Client: The target is FliS, a flagellar export chaperone, here from Granulicella. I have its sequence and a starting binder of 89 residues.
Target sequence: MTNLASLEYRRAATQQASVVGLVIALHDTLIGNLKRAADAMDRNDIATRCDQLIHGFKVITQLEAMLDRNNGGAAAVSIERFYKHVRAQMLNAQFKLDPAILRDQVRVVMEVRQAWQQVDSAPMEARRTQPNYPSAPVEILQPIETEAHTSFSCSG
Starting binder: MPLSKDDIIKLLKKALKEAKSALKKAEKASSSSSNSSSVSAPLLKDAKQVLSFLKNILSVIKEYGDDDFLDDIGWDDIKEQVDYLEARL

A model of the two together, with the target as the first chain:
């Protein structure tokens, strides 16, 4: 019998021990929640829509808690503004029953997720010298309101 | 633009109306059909999930709102109605 169980334990423990990996996994979960909620809106599936939005809000709370512990000062403000905007757009989509709003948030969250993946995959000494939790790149937390012709912005 | 105070009030009232409608449909299906469990169970699930969503929204609003904001939107009144409807499930 092979050491398949041993390999699964090492892989799972490595992923759970990586703080950046957990942040990426939480963003992937949020993306999935938003996609499924948008699809549920298209088919008028009330139970799935509500369930996925609830789970999305819980994921955002976890992300805020993890990132806020390691980001004092200006980075903490940027993190708060970004996820406050995502929450506002999720409520707006629910209010209008407009899946395009959710799909736009998928795009935005995916950009932030990819920035975290670049941090995780790079042998960057500056990023790796930080202590417990990684700091969010400030520039990726602000691009939401810079789209030209978008008529809405988050100020909440 | 973020949701205004009026938008939040409208959303909460609309979601509460949706929950009431879902519960009424589920109760009607339960009492009127010989095949009631296959019809009423999805309707009960809809009602439960709308109420759970409302509870989640109310919790988020309470976390980020001050006392004046919560009074202005009628948070306590809406919470009481949600609790009443949940108890009927």
């Amino acid at each position: 019998m092979t050491n398949l169980a041993s390999l699964e334990y090492r892989r799972a423990a490595t992923q759970q021990a990586s703080v950046v990996g957990l942040v990426i996994a939480l963003h992937d979960t949020l993306i999935g929640n938003l996609k499924r909620a948008a699809d549920a809106m298209d088919r008028n599936d009330i139970a799935t829509r509500c369930d996925q939005l609830i789970h999305g809000f819980k994921v955002i709370t976890q992300l805020e808690a993890m990132l806020d512990r390691n980001n004092g000062g200006a980075a903490a403000v940027s993190i708060e503004r970004f996820y406050k905007h995502v929450r506002a757009q999720m409520l707006n989509a629910q209010f209008k029953l407009d899946p395009a709003i959710l799909r736009d948030q998928v795009r935005v969250v995916m950009e932030v997720r990819q920035a975290w993946q670049q941090v995780d995959s790079a042998p960057m000494e500056a990023r790796r010298t930080q202590p417990n939790y990684p700091s969010a790149p400030v520039e990726i937390l602000q691009p939401i309101e810079t789209e030209a012709h978008t008529s809405f912005s988050c100020s909440g | 633009m973020p949701l205004s105070k009026d938008d939040i009030i409208k959303l909460l009232k609309k979601a509460l109306k949706e929950a009431k409608s879902a519960l009424k449909k589920a109760e009607k299906a339960s009492s009127s059909s010989s095949n009631s469990s296959s019809v009423s169970a999805p309707l009960l699930k809809d009602a439960k999930q709308v109420l759970s969503f409302l509870k989640n929204i109310l919790s988020v609003i309470k976390e980020y709102g001050d006392d004046d904001f919560l009074d202005d939107i009628g948070w306590d009144d809406i919470k009481e109605q949600v609790d009443y409807l949940e108890a009927r499930l």
How does the starting design sit?

Consultant: It has no settled placement on FliS, so I can't name its contacts. The binder itself has one helix near its start, a serine-rich linker, a second long helix and a shorter third. Everything I tell you, structures and outcomes alike, is computed by a structure prediction model; no experiment has checked it.

Client: Take K10R/V50Y first, one change in helix 1 and one in helix 2. If that mutant were made, would it lose grip on the target?

Consultant: Yes, its grip is predicted to loosen, so the starting design stays the parent. Neither version settles on the target, so there are no contacts to explain the drop. K10R keeps the positive charge, while V50Y puts a bulky aromatic ring in place of a small greasy side chain.

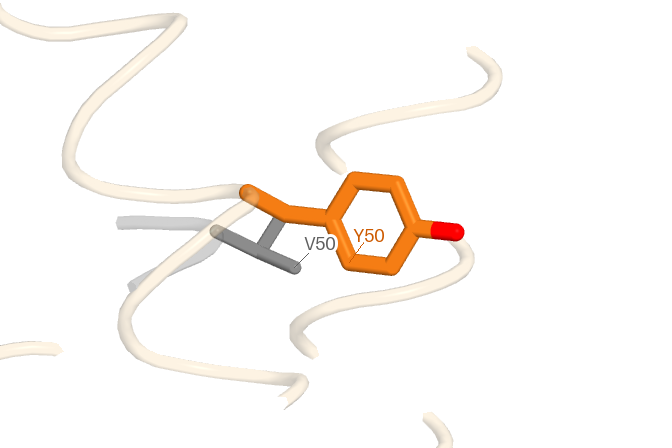
Close-up of V50Y, with the old side chain in gray and the new one in orange; no target residue (blue) is near enough to be drawn. Throughout, dashed lines are the polar contacts of just the one model drawn; the description keeps to bonds found in a majority of the models.

Client: Next, E18R/V60S/Y64I. E18 is in helix 1, the other two in helix 2, and the parent still shows no dependable contacts. How would you characterise the effect on binding?

Consultant: Unfavourable: predicted binding suffers, and the parent is unchanged. The mutant finds no settled pose either. The changes reverse a charge, swap a greasy residue for a polar one and remove an aromatic ring, and nothing here separates their effects.

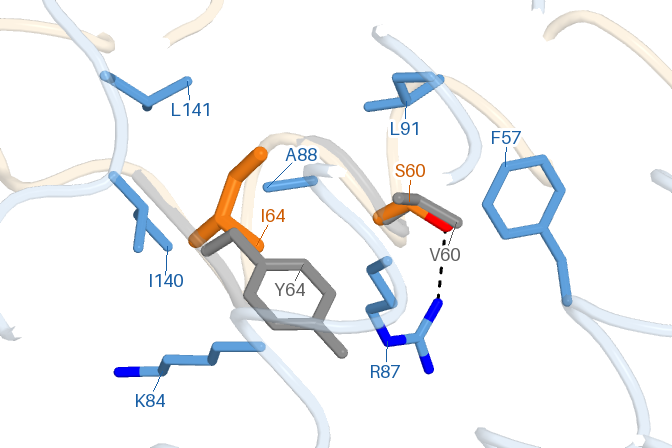
Close-up of Y64I and V60S, with target residues F57, K84, R87, A88 and L91 among those drawn.

Client: D46L is a single change in helix 2, again with no known contact beforehand. Does it strengthen how the binder holds onto the target?

Consultant: No, binding is predicted to get weaker, and the parent stays. An acid becomes a greasy residue, but without a settled pose before or after, the contacts can't say why that hurts.

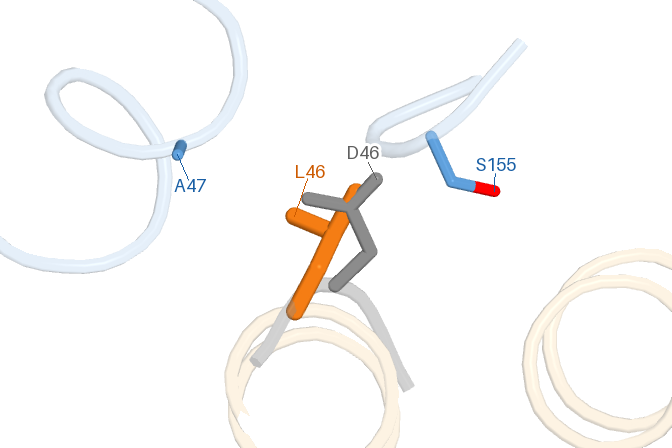
Close-up of D46L, with target residues A47 and S155.

Client: K10N/E18P/K45V changes two residues in helix 1 and one in helix 2. What is the expected affinity change?

Consultant: A decrease, by the prediction, so the parent is kept. No contacts emerge. Proline generally disrupts helices, so E18P may be part of the trouble, though the other two changes can't be cleared.

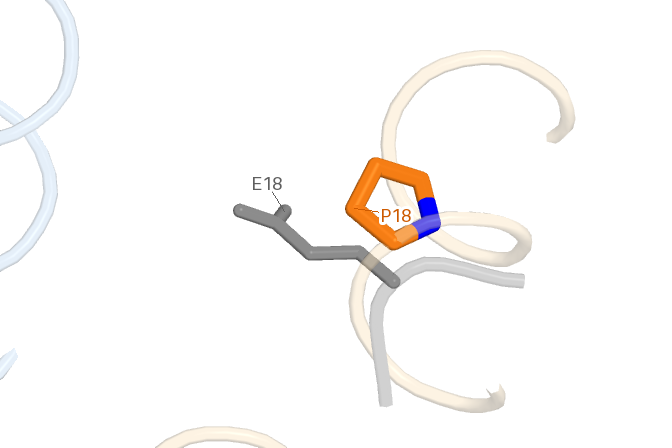
Close-up of E18P, with no target residue near enough to be drawn.

Client: E18R/V50L pairs a charge reversal in helix 1 with a modest greasy swap in helix 2. Would this mutant lose grip?

Consultant: Yes, the model expects a looser grip, and we keep the same parent. The pose remains unsettled, so the loss can't be pinned on either change.

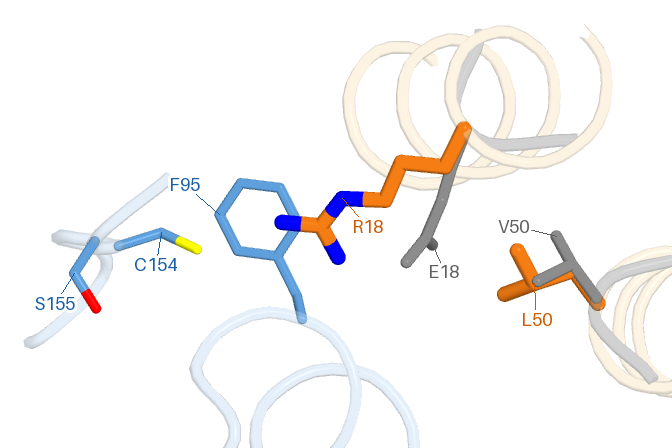
Close-up of E18R and V50L, with target residues F95, C154 and S155.

Client: Now L3M/F53L: L3 is in the loop before helix 1, F53 in helix 2, and neither has a known contact. Characterise the effect.

Consultant: Favourable: binding is predicted to improve, and this mutant becomes the parent. A dependable pose now appears. M3 packs against the target's L91 and N92, while L53 nestles among C50, L53, I54, F57 and Q94. Leucine's smaller greasy side chain may suit that patch better than phenylalanine, but the two changes share the credit.

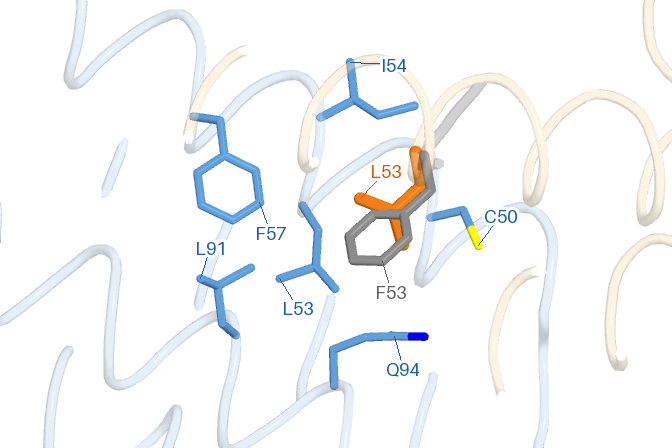
Close-up of F53L, with target residues C50, L53, I54, F57, L91 and Q94.

Client: With a pose to work from, consider L11Y/K14E/D46Y. L11 packs on the target's L91, Q94 and F95. K14's side chain hydrogen-bonds to the backbone of F95, and D46's to that of A47, with D46 also against I46. Does the mutant hold on more strongly?

Consultant: No, predicted binding gets much weaker, and the parent stands. The settled pose is gone. Three contact-making residues change at once, so the likely cause is their combined loss, with no single culprit.

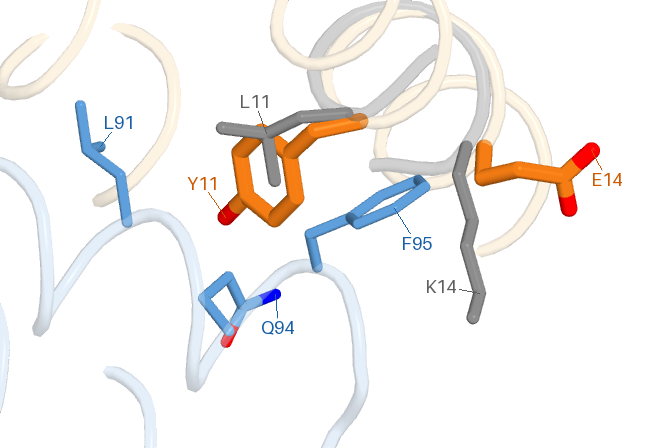
Close-up of L11Y and K14E, with target residues L91, Q94 and F95.

Client: E18L alone, then. In the parent, E18 forms a salt bridge with the target's R49. What affinity change do you expect?

Consultant: A large decrease is predicted, so E18 stays. The mutant has no reliable placement. Leucine carries no charge to pair with R49, which probably accounts for much of the loss.

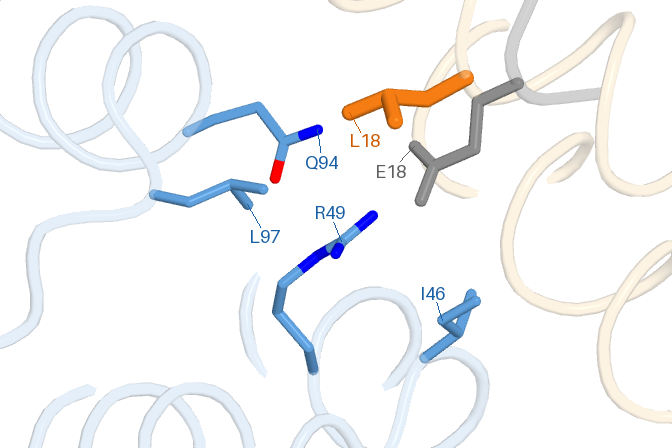
Close-up of E18L, with target residues I46, R49, Q94 and L97.

Client: K10W/E18Y also removes that acid, and it replaces K10, which packs on F95. Would its grip loosen?

Consultant: Yes, by a wide margin in the prediction, and the parent is retained. The binding pose dissolves again. Tyrosine can't supply the negative charge that R49 had, a likely factor, though K10W may contribute.

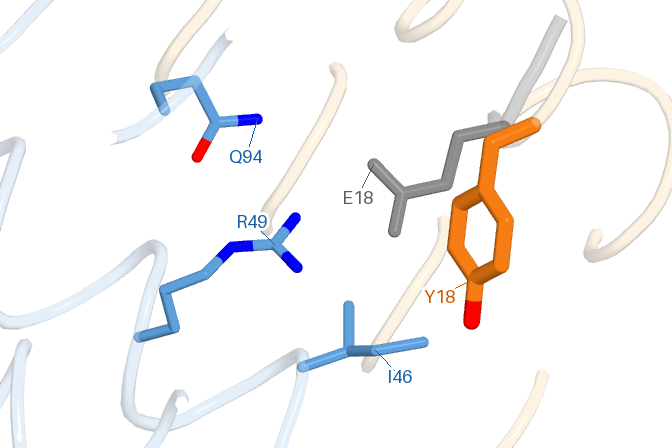
Close-up of E18Y, with target residues I46, R49 and Q94.

Client: I57A trims a helix 2 residue that packs on the target's L91. How does that affect binding?

Consultant: Unfavourable: binding is predicted to suffer badly, and I57 is kept. The pose is lost. Alanine is probably too small to fill the space against L91.

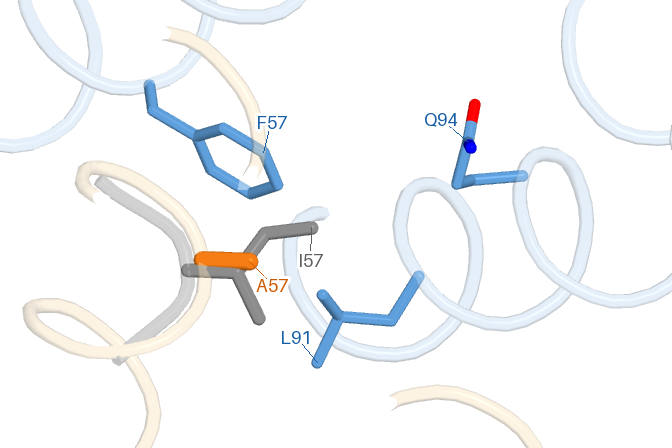
Close-up of I57A, with target residues F57, L91 and Q94.

Client: L11E/Q49R/N56L touches both helices. L11 packs on L91, Q94 and F95, Q49 on A47, and N56 on F57. Does it strengthen the hold?

Consultant: No, the model has binding weakening, and the parent doesn't change. No settled contacts survive. L11E places a charge where a greasy side chain met L91 and F95, a plausible cause, but the trio can't be separated.

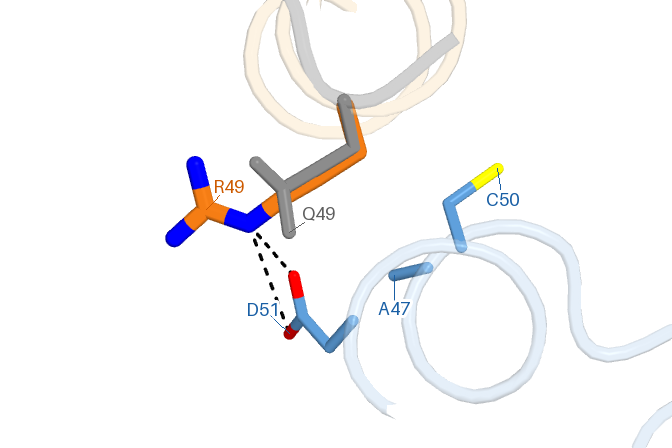
Close-up of Q49R, with target residues A47, C50 and D51.

Client: And N56M by itself, with N56 packing on F57 as before? What is the expected affinity change?

Consultant: A large increase is predicted, and N56M joins the parent. M56 still packs on F57 and now reaches I54 and K58 too. A longer, greasier side chain likely suits this patch better than a short polar one.

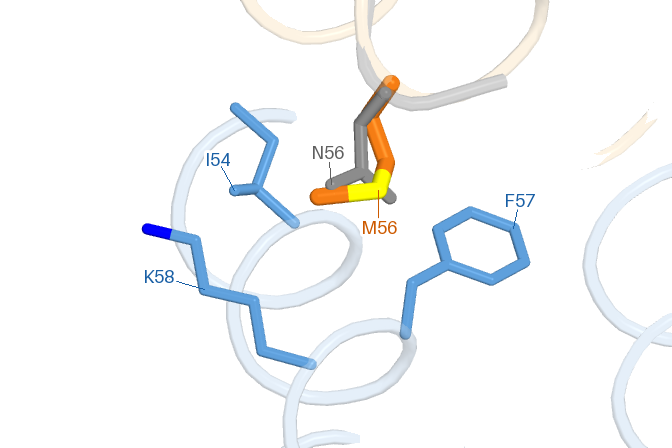
Close-up of N56M, with target residues I54, F57 and K58.

Client: L11K/V60F/Y64K comes next. L11 has its usual contacts, V60 packs on F57 and R87, and Y64 packs on K84 and R87 with a hydrogen bond to R87. Would this mutant lose grip?

Consultant: Yes, its predicted grip loosens greatly, and the parent holds. The binder shifts. K11 keeps only F95, F60 only F57, and K64 has no steady contact. I57 gains F95, but M3 loses L91 and N92, and K10 loses F95. Putting a positive lysine at 64, near K84 and R87, probably hurts, though it isn't tested alone.

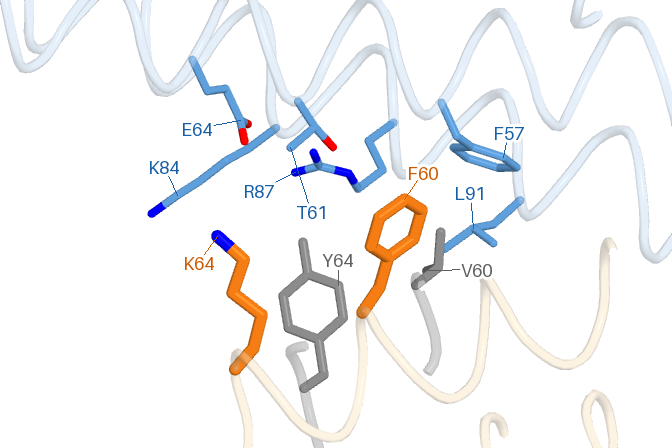
Close-up of Y64K and V60F, with target residues F57, T61, E64, K84, R87 and L91.

Client: I57V/V60I is gentler: two greasy swaps at residues packing on L91 and on F57 and R87. Characterise the effect.

Consultant: Unfavourable: binding is predicted to drop, so both originals remain. The new side chains keep the same partners, yet the pose shifts, M3 loses F95 and M56 loses I54. Small differences in shape may be enough to matter here.

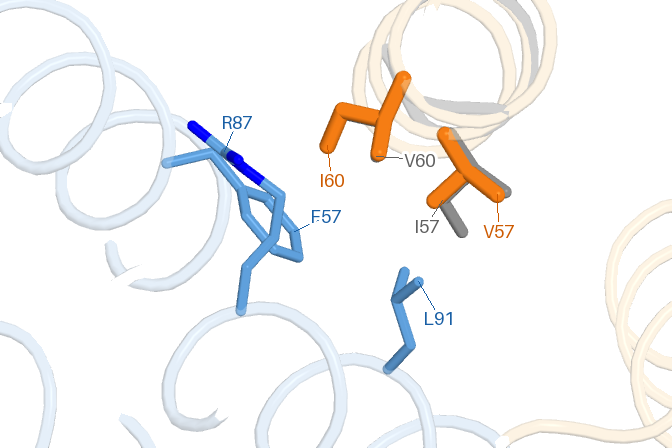
Close-up of V60I and I57V, with target residues F57, R87 and L91.

Client: E18V replaces the residue bridging to R49 with a small greasy one. Does that help the binder hold on?

Consultant: No, the prediction is much weaker binding, and the parent keeps E18. The mutant's placement is no longer dependable. As with E18L, the missing negative charge is the likely reason.

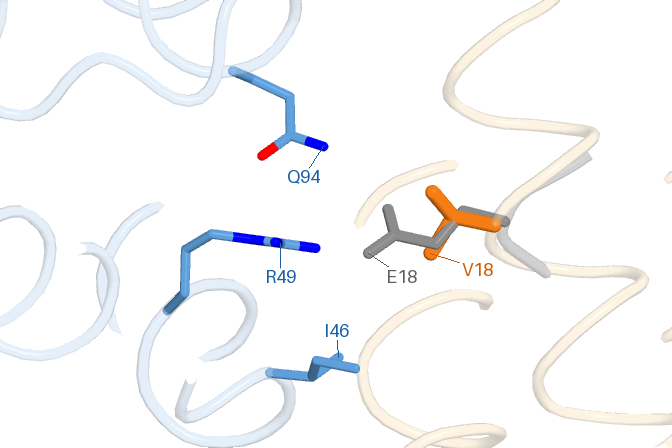
Close-up of E18V, with target residues I46, R49 and Q94.

Client: E18A/Y64H gives up the R49 salt bridge and also alters Y64, which contacts K84 and R87. What affinity change is expected?

Consultant: A steep decrease, as modelled, and neither change is carried forward. The pose fails to settle. Alanine can't pair with R49, which probably matters, but the share due to Y64H is unknown.

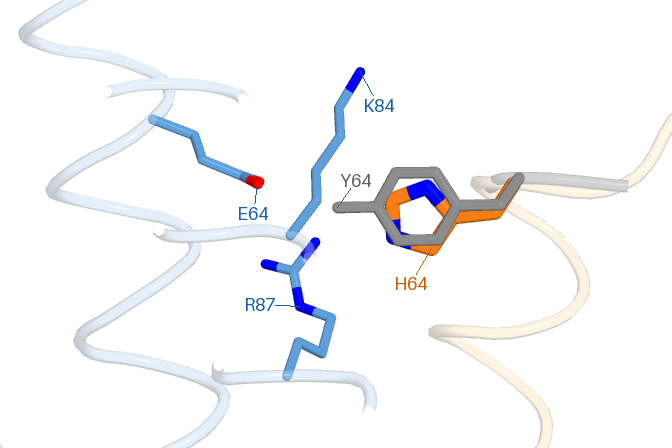
Close-up of Y64H, with target residues E64, K84 and R87.

Client: I57G strips the side chain that packs on L91. Would the grip loosen?

Consultant: Yes, severely, according to the model, so I57 stays. The pose collapses. Glycine offers nothing to pack on L91, and it also tends to loosen helices.

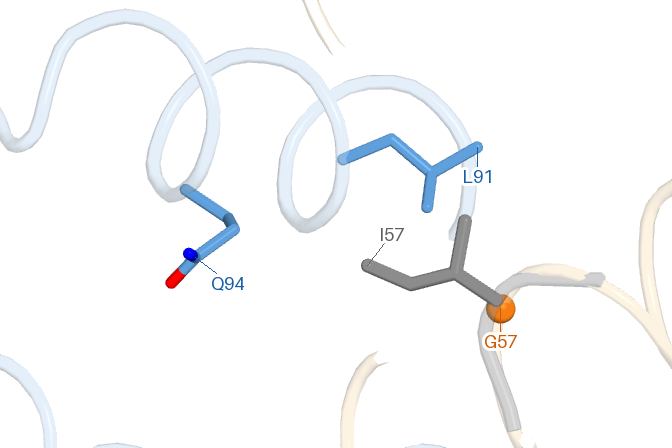
Close-up of I57G, with target residues L91 and Q94.

Client: M1S/K14N/A15T sits at the binder's front end. M1 lightly brushes H85 and Q89, K14 packs on F95 and hydrogen-bonds to its backbone, and A15 has no steady contact. How does binding respond?

Consultant: Favourable: binding is predicted to improve, and this becomes the parent. Oddly, the contacts look thinner: S1 grazes S155, N14 only F95 and T15 only Q94. They don't explain the gain, and the three changes can't be told apart.

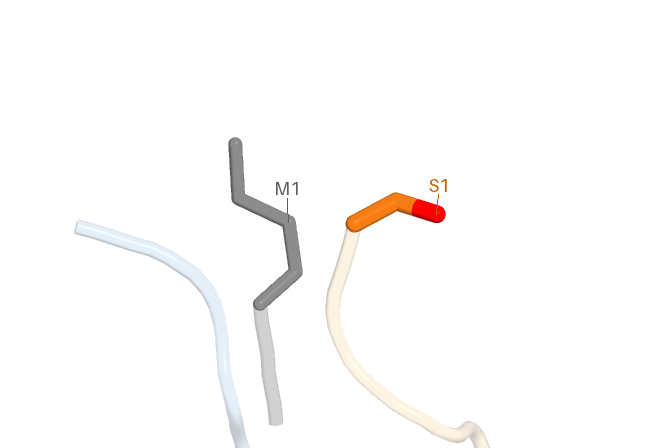
Close-up of M1S, with no target residue near enough to be drawn.

Client: So where does that leave us?

Consultant: With that mutant as the best overall, predicted to bind far better than the starting design. It carries L3M, F53L, N56M, M1S, K14N and A15T.
Final binder: SPMSKDDIIKLLKNTLKEAKSALKKAEKASSSSSNSSSVSAPLLKDAKQVLSLLKMILSVIKEYGDDDFLDDIGWDDIKEQVDYLEARL

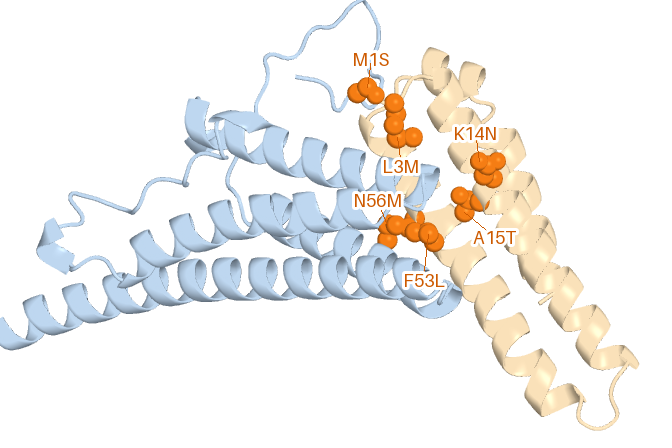
The whole final complex, target in pale blue and binder in pale orange, with side chains that differ from the start as orange spheres.

Client: What does this target want from a binder?

Consultant: The predictions favor a greasy stripe along helix 2. V50, L53, M56, I57 and V60 cover the target's C50, L53, I54, F57 and L91, and these side chains need to fit as well as be greasy. Avoid shrinking I57: alanine and glycine each fail alone.

In helix 1, L11 packs on L91, Q94 and F95. Tyrosine, glutamate and lysine there all come with losses, though always alongside other changes. M3, D7 and K10 add contacts around F95.

Keep an acid at 18 to pair with R49; every replacement tried scores worse, two of them alone. D46 is worth keeping for its bond to the backbone of A47, since leucine alone weakens the prediction. Y64 should probably stay aromatic and able to hydrogen-bond, as it meets E64, K84, R87 and F152, but its replacements were never tested alone. Finally, E63 lies close to the target's E64, and like charges repel, so that spot remains a possible weakness.